User: The target is a glutathione peroxidase from Bacteroidota, possibly just one domain of it, and the binder is a 93-residue minibinder.

Target sequence: MKRLTIIVMAFFMLSFQTGSKSIYDFTVKDINGQDFHFSSLKGKRFMIVNVASKCHYTPQYKDLEALYQKYKNTGFEIVAFPANNFLWQEPGSNEEIKEFCTSNFHVSFKMMSKISVKGKNQAPIYAWLTQSEQNGKMSSKVKWNFQKYLIDENGNLVAYFSPSTSPNAAAITHWIETGELKLK

Starting binder: MYYDYYDFIDIYFDDENMSEEDFRENLQNIAEDFALIMADMLGRLEELLENAKSEEEREEIIERFEEEAAEYYEDYAELYSERLEKYLEYLER

In silico complex, binder last:
Amino acid sequence: MKRLTIIVMAFFMLSFQTGSKSIYDFTVKDINGQDFHFSSLKGKRFMIVNVASKCHYTPQYKDLEALYQKYKNTGFEIVAFPANNFLWQEPGSNEEIKEFCTSNFHVSFKMMSKISVKGKNQAPIYAWLTQSEQNGKMSSKVKWNFQKYLIDENGNLVAYFSPSTSPNAAAITHWIETGELKLK
Amino acid sequence: MYYDYYDFIDIYFDDENMSEEDFRENLQNIAEDFALIMADMLGRLEELLENAKSEEEREEIIERFEEEAAEYYEDYAELYSERLEKYLEYLER
């Protein structure tokens, strides 16, 4: 009785552990078409954000750049994915997107190639971000452009923030500085 | 610090450590986020229709808008209902 119970519990725990995929296993294309390995972010806190050039929230690029400049020397990174999923608000090519970001906002953080962040063709990294069975933390839906996901230095999903939340919100900056996420 | 109030909207939900005011602020922030996104949708619709080059393109734009607005409304209703249920559970404690 006791030995069988222990074996069943151990088997259940092992099955549960093998169901999650690490964010560090992903490779994506950057905006220049080169491989970007998420394993290069091991040990760093980072933000993943989906972006667009024709959105009411597009001015948040300025706040994202300011956030990056403030914390880049701590190892903090921003990884931005252009996406056209929301009323064609990112219709341009990767080259056009890169020019837009550079010319208008002087973006210096990591820009990736355009992907789909929702629906049937959702990119695997966004499936990981949005499905609790993949990330081991929480489920979400990408609501609009400029939704933010926070990943800690161990590759764990910590939280996400709605599109309307400033990249410089106190909860975000406090977390970057301390590793602690406070509601207020 | 206008944006500080949106820290609760869709980040994470830790109802074990939330006050009654926190629950109410969460619901208010969800509703405000919905209003802001709907305003962006309407502004983009107007822009797309102004730049449309044919009736076929206009019909495509309207159809896509109707689909996205309906999907977003359904997602909002689900989230708001879930968080309202958590608030009502808190009130019964």

What does the site look like?

Advisor: It is mostly loops, where the target's hydrophobic F86, L87, W88 and W144 lie among lysines such as K54, K118, K141 and K143. The binder meets it with two helices and an N-terminal loop. All structures and outcomes here are computed predictions, not laboratory measurements.

User: Each trial is compared with the best design so far, the parent. What is your verdict on Y72→L: a help, a hindrance or neither?

Advisor: A predicted help, so this becomes the parent. Position 72, in binder helix 2, only grazes target K143 with either side chain. Elsewhere, binder F8 gains contact with target F161, and binder Y76 with target K143. The smaller leucine may let its neighbours settle closer.

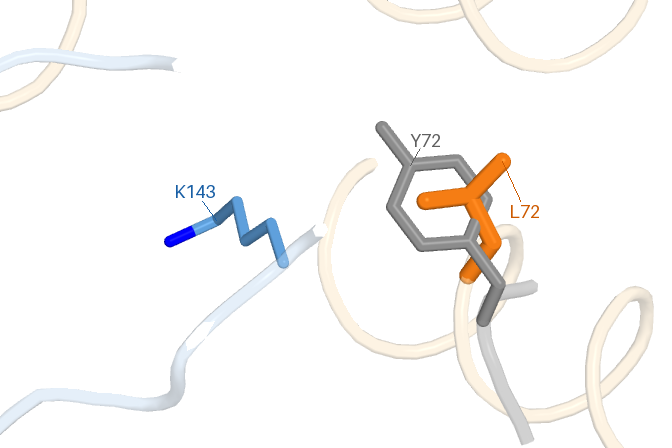
Y72→L beside target K143, with the old side chain gray, the new one orange and target residues blue. Here and below, any dashes link polar atoms that lie close in one sampled model; the text goes by what most predictions agree on, which may be fewer bonds.

User: Is D4→E + L48→M + E68→L tolerated without loss of predicted affinity?

Advisor: Yes, modelled affinity is about unchanged, and the parent stays. In the binder's loop, E4 newly brushes the target, while M48 in helix 1 adds target L87 to its contact with W88. In helix 2, L68 cannot keep glutamate's hydrogen bond to the target L87 backbone, but reaches W144. These changes may offset one another.

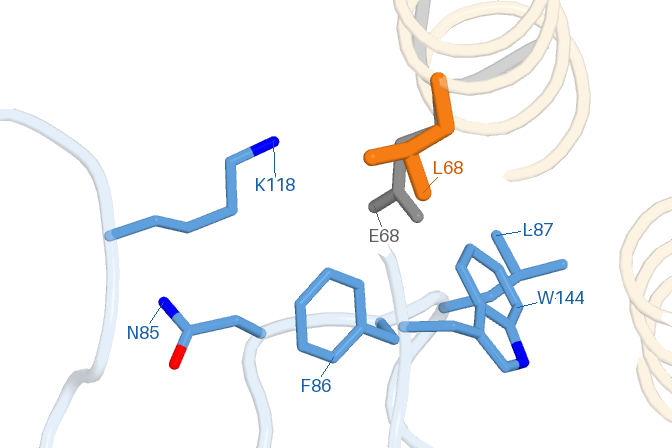
E68→L among target N85, F86, L87, K118 and W144.

User: Claim: the D10→V variant and the parent are predicted to bind about equally. True or false?

Advisor: True, so the parent is kept. Binder D10, in the loop, rests against target Y160, which valine only skims. Binder I11 loses target A159, while gains include a salt bridge from binder E25 to target K184. The aspartate appears dispensable.

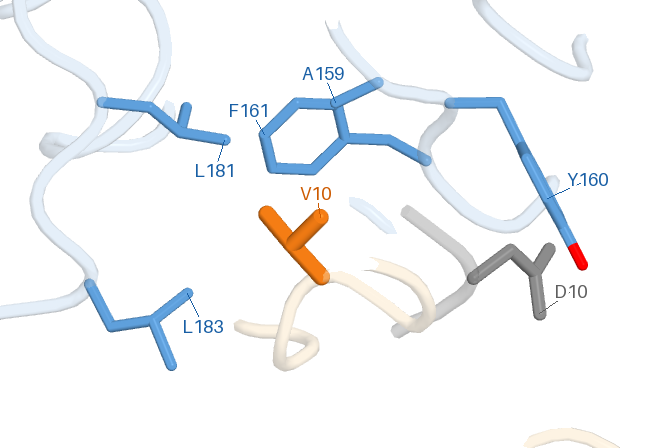
D10→V near target Y160, F161 and L183, with the old binder laid onto the new pose.

User: Does I9→P undermine what the parent already does well?

Advisor: No, it keeps pace in the prediction, without replacing the parent. Binder I9 lightly touches target S162, and proline finds no lasting partner. Its loop neighbours F8, D10 and I11 lose some packing, perhaps because proline restricts the backbone, while binder D33 gains a hydrogen bond to the target S164 backbone.

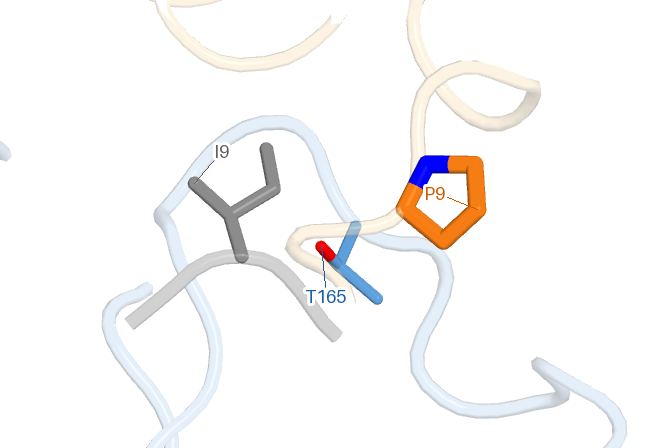
I9→P near target T165, with the old binder superimposed on the new pose.

User: Explain briefly how D10→N changes binding.

Advisor: It leaves predicted binding much as it is, and the parent stands. The neutral amide lies against target F161 instead of Y160, and binder I11 loses target A159. Binder E78 gains a salt bridge to target K141. Negative charge seems unnecessary at position 10.

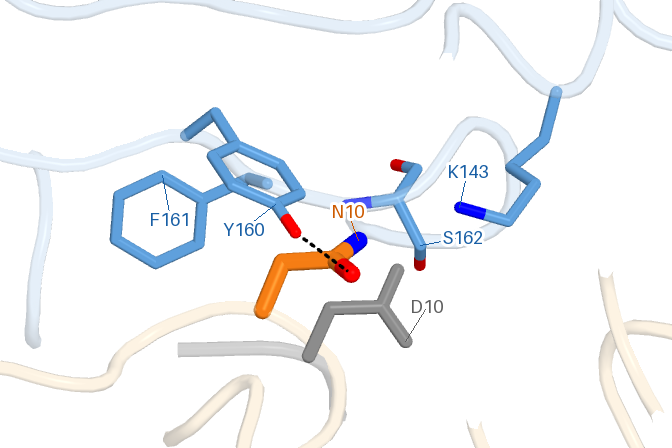
D10→N with target K143, Y160, F161 and S162.

User: I need a binder at least as good as the parent. Does E68→M clear that bar?

Advisor: Yes, it is predicted to match the parent, though it is not carried forward. Methionine retains target F86 and L87 and adds W144, giving up the hydrogen bond to the L87 backbone. The binder shifts, and its F8 and D10 lose contacts. A flexible, nonpolar side chain plausibly suits this hydrophobic patch well enough to compensate.

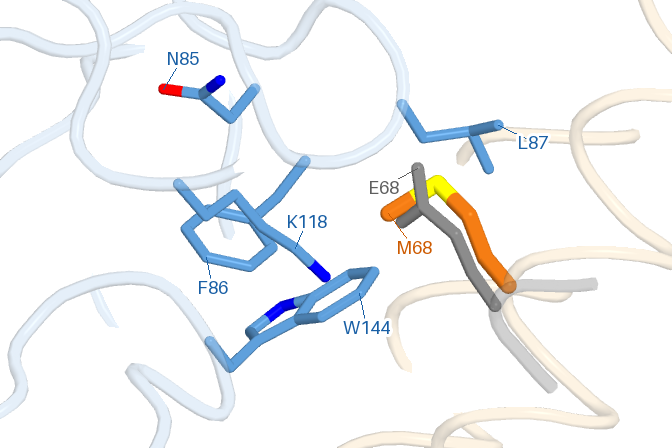
E68→M beside target F86, L87, K118 and W144.

User: Is M41→F a help, a hindrance or neither?

Advisor: A hindrance to predicted binding, so it is dropped. Both side chains reach from binder helix 1 to target L87 and W144. Binder F8 loses target F161, but other contacts form, so the contacts alone do not explain the result. A rigid ring may fit this spot less easily than flexible methionine.

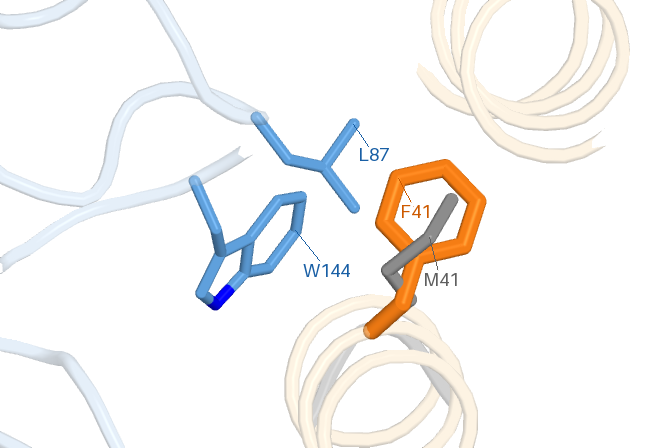
M41→F against target L87 and W144.

User: Can the binder take Y6→E + D7→E + R44→K without losing affinity?

Advisor: No, computed affinity falls, and the parent remains. Binder loop positions 6 and 7 lose their light contacts around target T165, although binder Y5 moves in there. In helix 1, R44 donates hydrogen bonds to the backbone of target L87 and W88, whereas lysine bonds to the backbone of target K54 instead. Losing arginine's broad, multi-donor tip may matter, but this trial cannot separate the mutations.

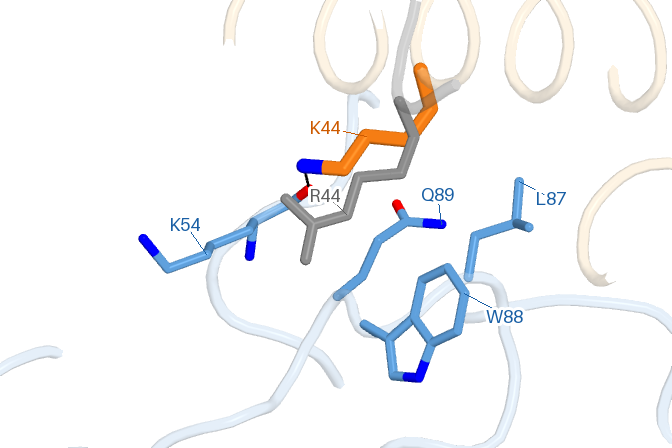
R44→K among target K54, L87, W88 and Q89.

User: True or false: D10→S + R64→Y + L72→F leaves predicted binding about equal to the parent's?

Advisor: False; it is predicted to bind worse and is set aside. Binder S10 trades target Y160 for a glancing contact with S162, and binder F72 still only skims target K143. In helix 2, Y64 keeps target W88 and adds hydrogen bonds to the L87 and W88 backbone, while binder E68 loses its own bond to L87. Competition for that backbone is possible, but no single mutation can be blamed.

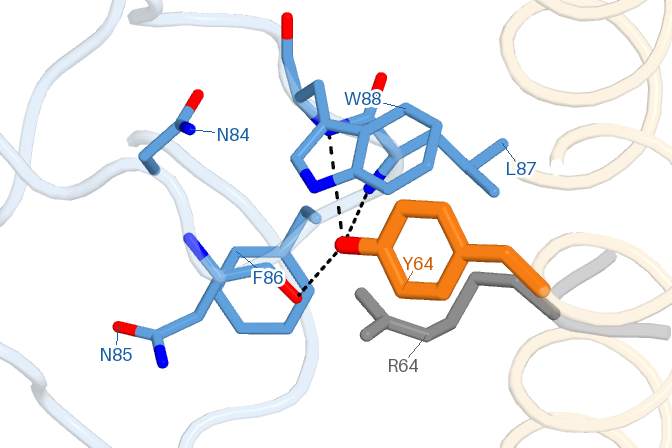
R64→Y beside the target loop from N84 to W88.

User: Does E85→K undercut the parent?

Advisor: No, modelled binding holds level, and the parent is unchanged. This position in binder helix 2 has no persistent target contact with either charge. The pose moves, with binder F8 and D10 losing contacts as Y12 and D75 gain others. Lying outside the interface probably makes the reversal tolerable.

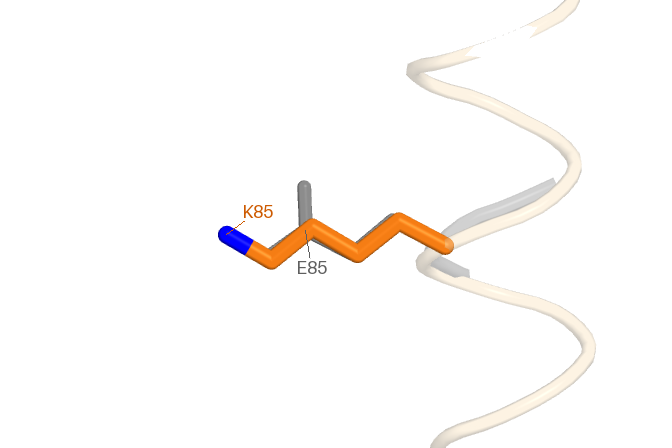
E85→K with the old binder laid onto the new pose and no target residue close enough to draw.

User: What does D10→E do to binding?

Advisor: Very little, by prediction, so it is not adopted. The longer acid leaves target Y160 and just reaches S162. Binder I9 picks up target L183 as binder I11 loses target A159, suggesting that the loop can exchange contacts at little cost.

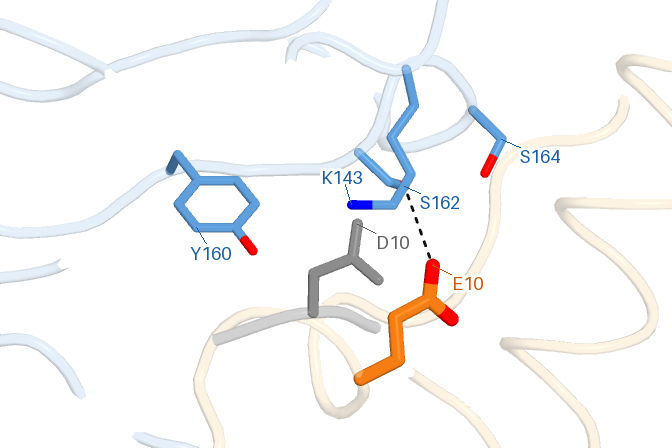
D10→E with target K143, Y160, S162 and S164.

User: Is the E60→A variant at least as good as the parent?

Advisor: Yes, it is a predicted match, and the parent carries on. Glutamate and alanine at this position in binder helix 2 both make only marginal contact with target W88. Binder E78 gains a salt bridge to target K141. The acid at position 60 apparently contributes little.

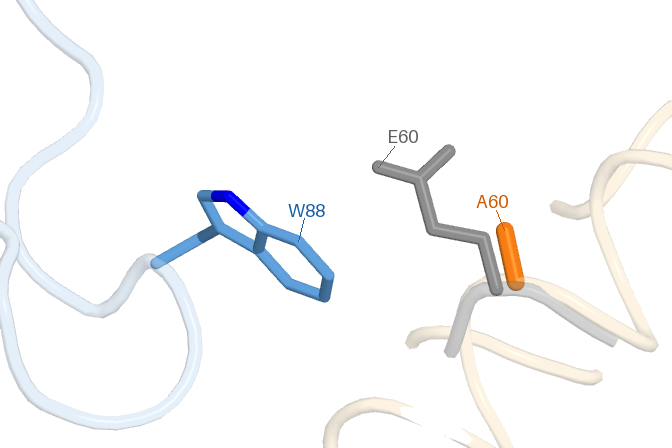
E60→A beside target W88.

User: What is your verdict on I9→T + R44→G + E68→R?

Advisor: A large predicted hindrance, and it is discarded. The binder cannot be placed reliably, so its new contacts are unknown. Glycine removes the binder R44 side chain that bonds to the target L87 and W88 backbone, and it generally destabilizes helices. Binder position 68 reverses charge beside the same target loop, while I9 has little contact to lose. This trial alone cannot apportion the damage.

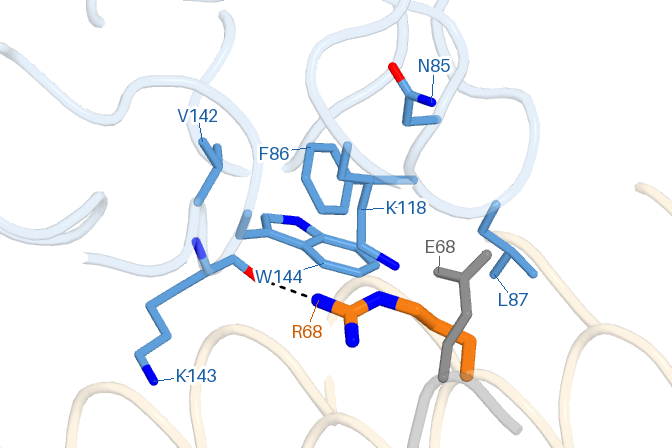
E68→R with target residues including F86, L87, K118 and W144.

User: Is E68→R tolerated on its own?

Advisor: No, predicted affinity drops sharply, so the parent stays. Arginine still touches target L87, but loses F86 and the backbone hydrogen bond. The binder shifts and sheds contacts at its F8 and D10. Methionine also loses that bond and those loop contacts without penalty, so a likelier cause is positive charge on a hydrophobic patch near target K118. This mutation could account for much of the previous trial's loss.

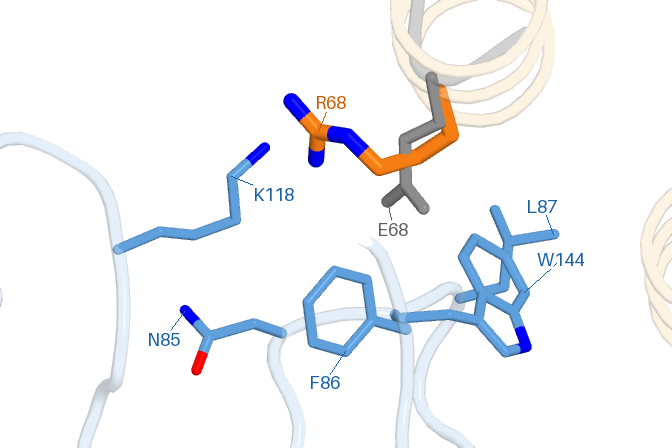
E68→R among target N85, F86, L87, K118 and W144.

User: Claim: M41→I and the parent have about the same predicted affinity. True or false?

Advisor: False; the variant is expected to bind worse and is not kept. Isoleucine still meets target L87 and W144, but binder D40, F65 and E68 lose packing against target W144, L87 and F86, respectively. Branching close to the helix backbone may disturb the fit of the surrounding residues.

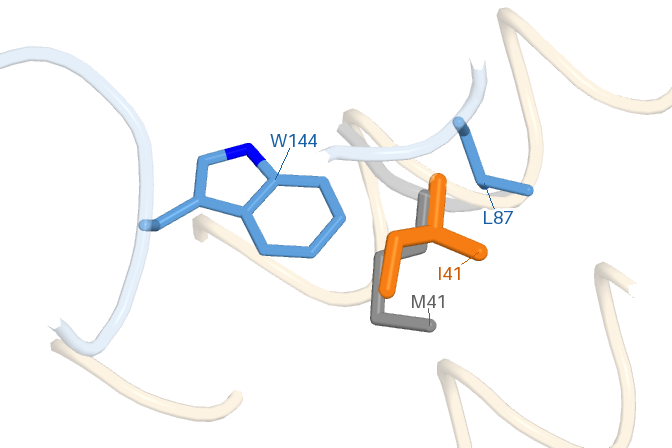
M41→I against target L87 and W144.

User: Does D10→F undermine the parent's hold on the target?

Advisor: No, predicted binding keeps pace, and the parent is retained. The ring lies against target L183 instead of Y160. Binder F8 and I11 lose some packing, while binder E25 and E78 gain salt bridges to target K184 and K141. Even a large aromatic seems to make little net difference here.

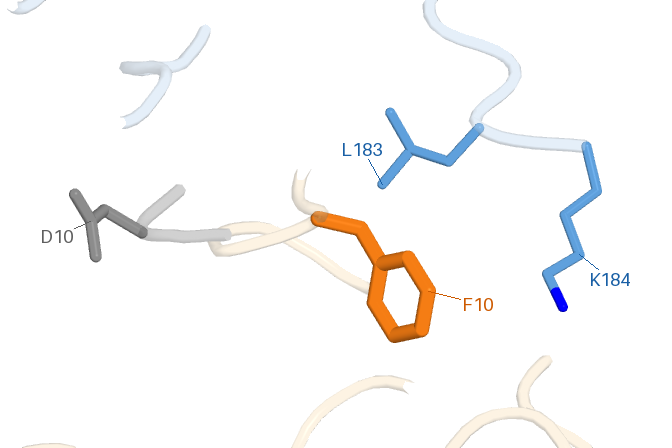
D10→F near target L183 and K184, with the old binder overlaid on the new pose.

User: How does F8→L + D10→V + M41→A change binding?

Advisor: It boosts predicted binding, and the variant becomes the parent. Binder position 8 gives up target F161, L181 and L183 for a faint touch on T165. Binder V10 moves from target Y160 to S162, and binder A41 keeps target W144 but releases L87. Binder D33 gains a hydrogen bond to the target S164 backbone, and binder E68 a salt bridge to target K118, though other packing is lost.

Smaller side chains may let the helices seat differently and form those polar contacts. D10→V alone is neutral, which hints at the other mutations or the combination, but neither F8→L nor M41→A is tested alone.

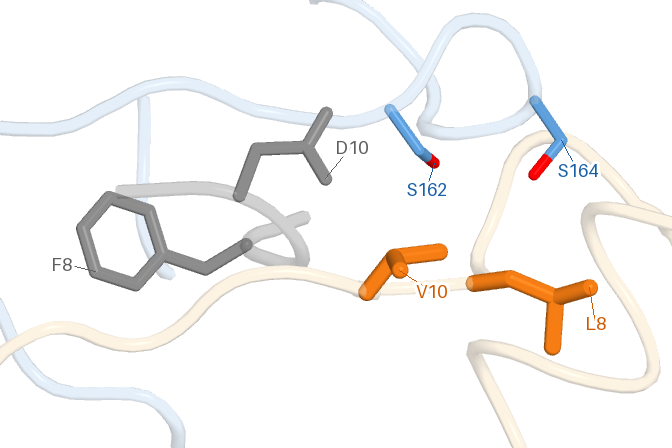
F8→L + D10→V near target S162 and S164, with the old binder laid onto the new pose.

User: Which design is best overall?

Advisor: The one carrying F8→L + D10→V + M41→A + Y72→L. It is predicted to bind far better than the start, with a confidently modelled interface.

Final sequence: MYYDYYDLIVIYFDDENMSEEDFRENLQNIAEDFALIMADALGRLEELLENAKSEEEREEIIERFEEEAAELYEDYAELYSERLEKYLEYLER

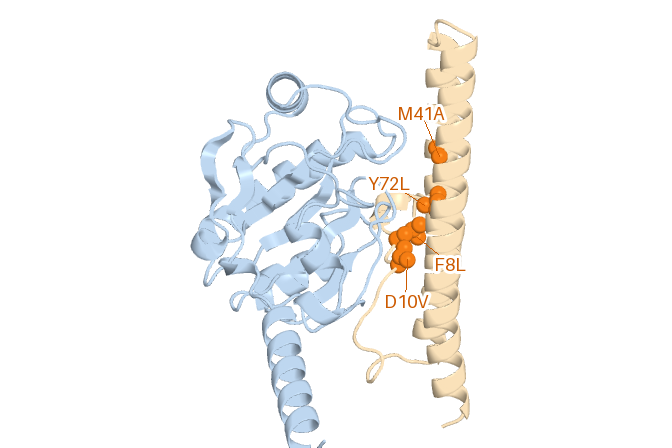
The final complex, with the target pale blue, the binder pale orange and side chains that differ from the start as orange spheres.

User: What does this target want from a binder?

Advisor: The predictions favor a hydrophobic centre bordered by hydrogen bonds and acids. Binder I37, A41 and L72 cover target W144, binder F65 meets target L87, and binder L48 and R64 lie against target W88. In helix 1, D33 bonds to target S162 and S164, D40 to target H56, Q89 and W144, and R44 to the target L87 and W88 backbone. Acids pair with the target's lysines: binder E68 and E71 with K118, D75 and E78 with K141, and D22 with K184. The binder's loop adds I9 and Y12 against target L183, and I11 against target Y160. Many of these roles rest on the modelled structure alone.

Among the mutations, the predictions favor leucine over tyrosine at binder position 72. At 41 they favor methionine, or alanine in the company of L8 and V10, and argue against phenylalanine and isoleucine. Position 68 accepts glutamate or a nonpolar chain such as methionine, but arginine there is the clearest thing to avoid. Keeping R44 looks prudent, although it is only ever replaced alongside other mutations. Binder positions 9, 10, 60 and 85 tolerate the single mutations tried, with no predicted gain.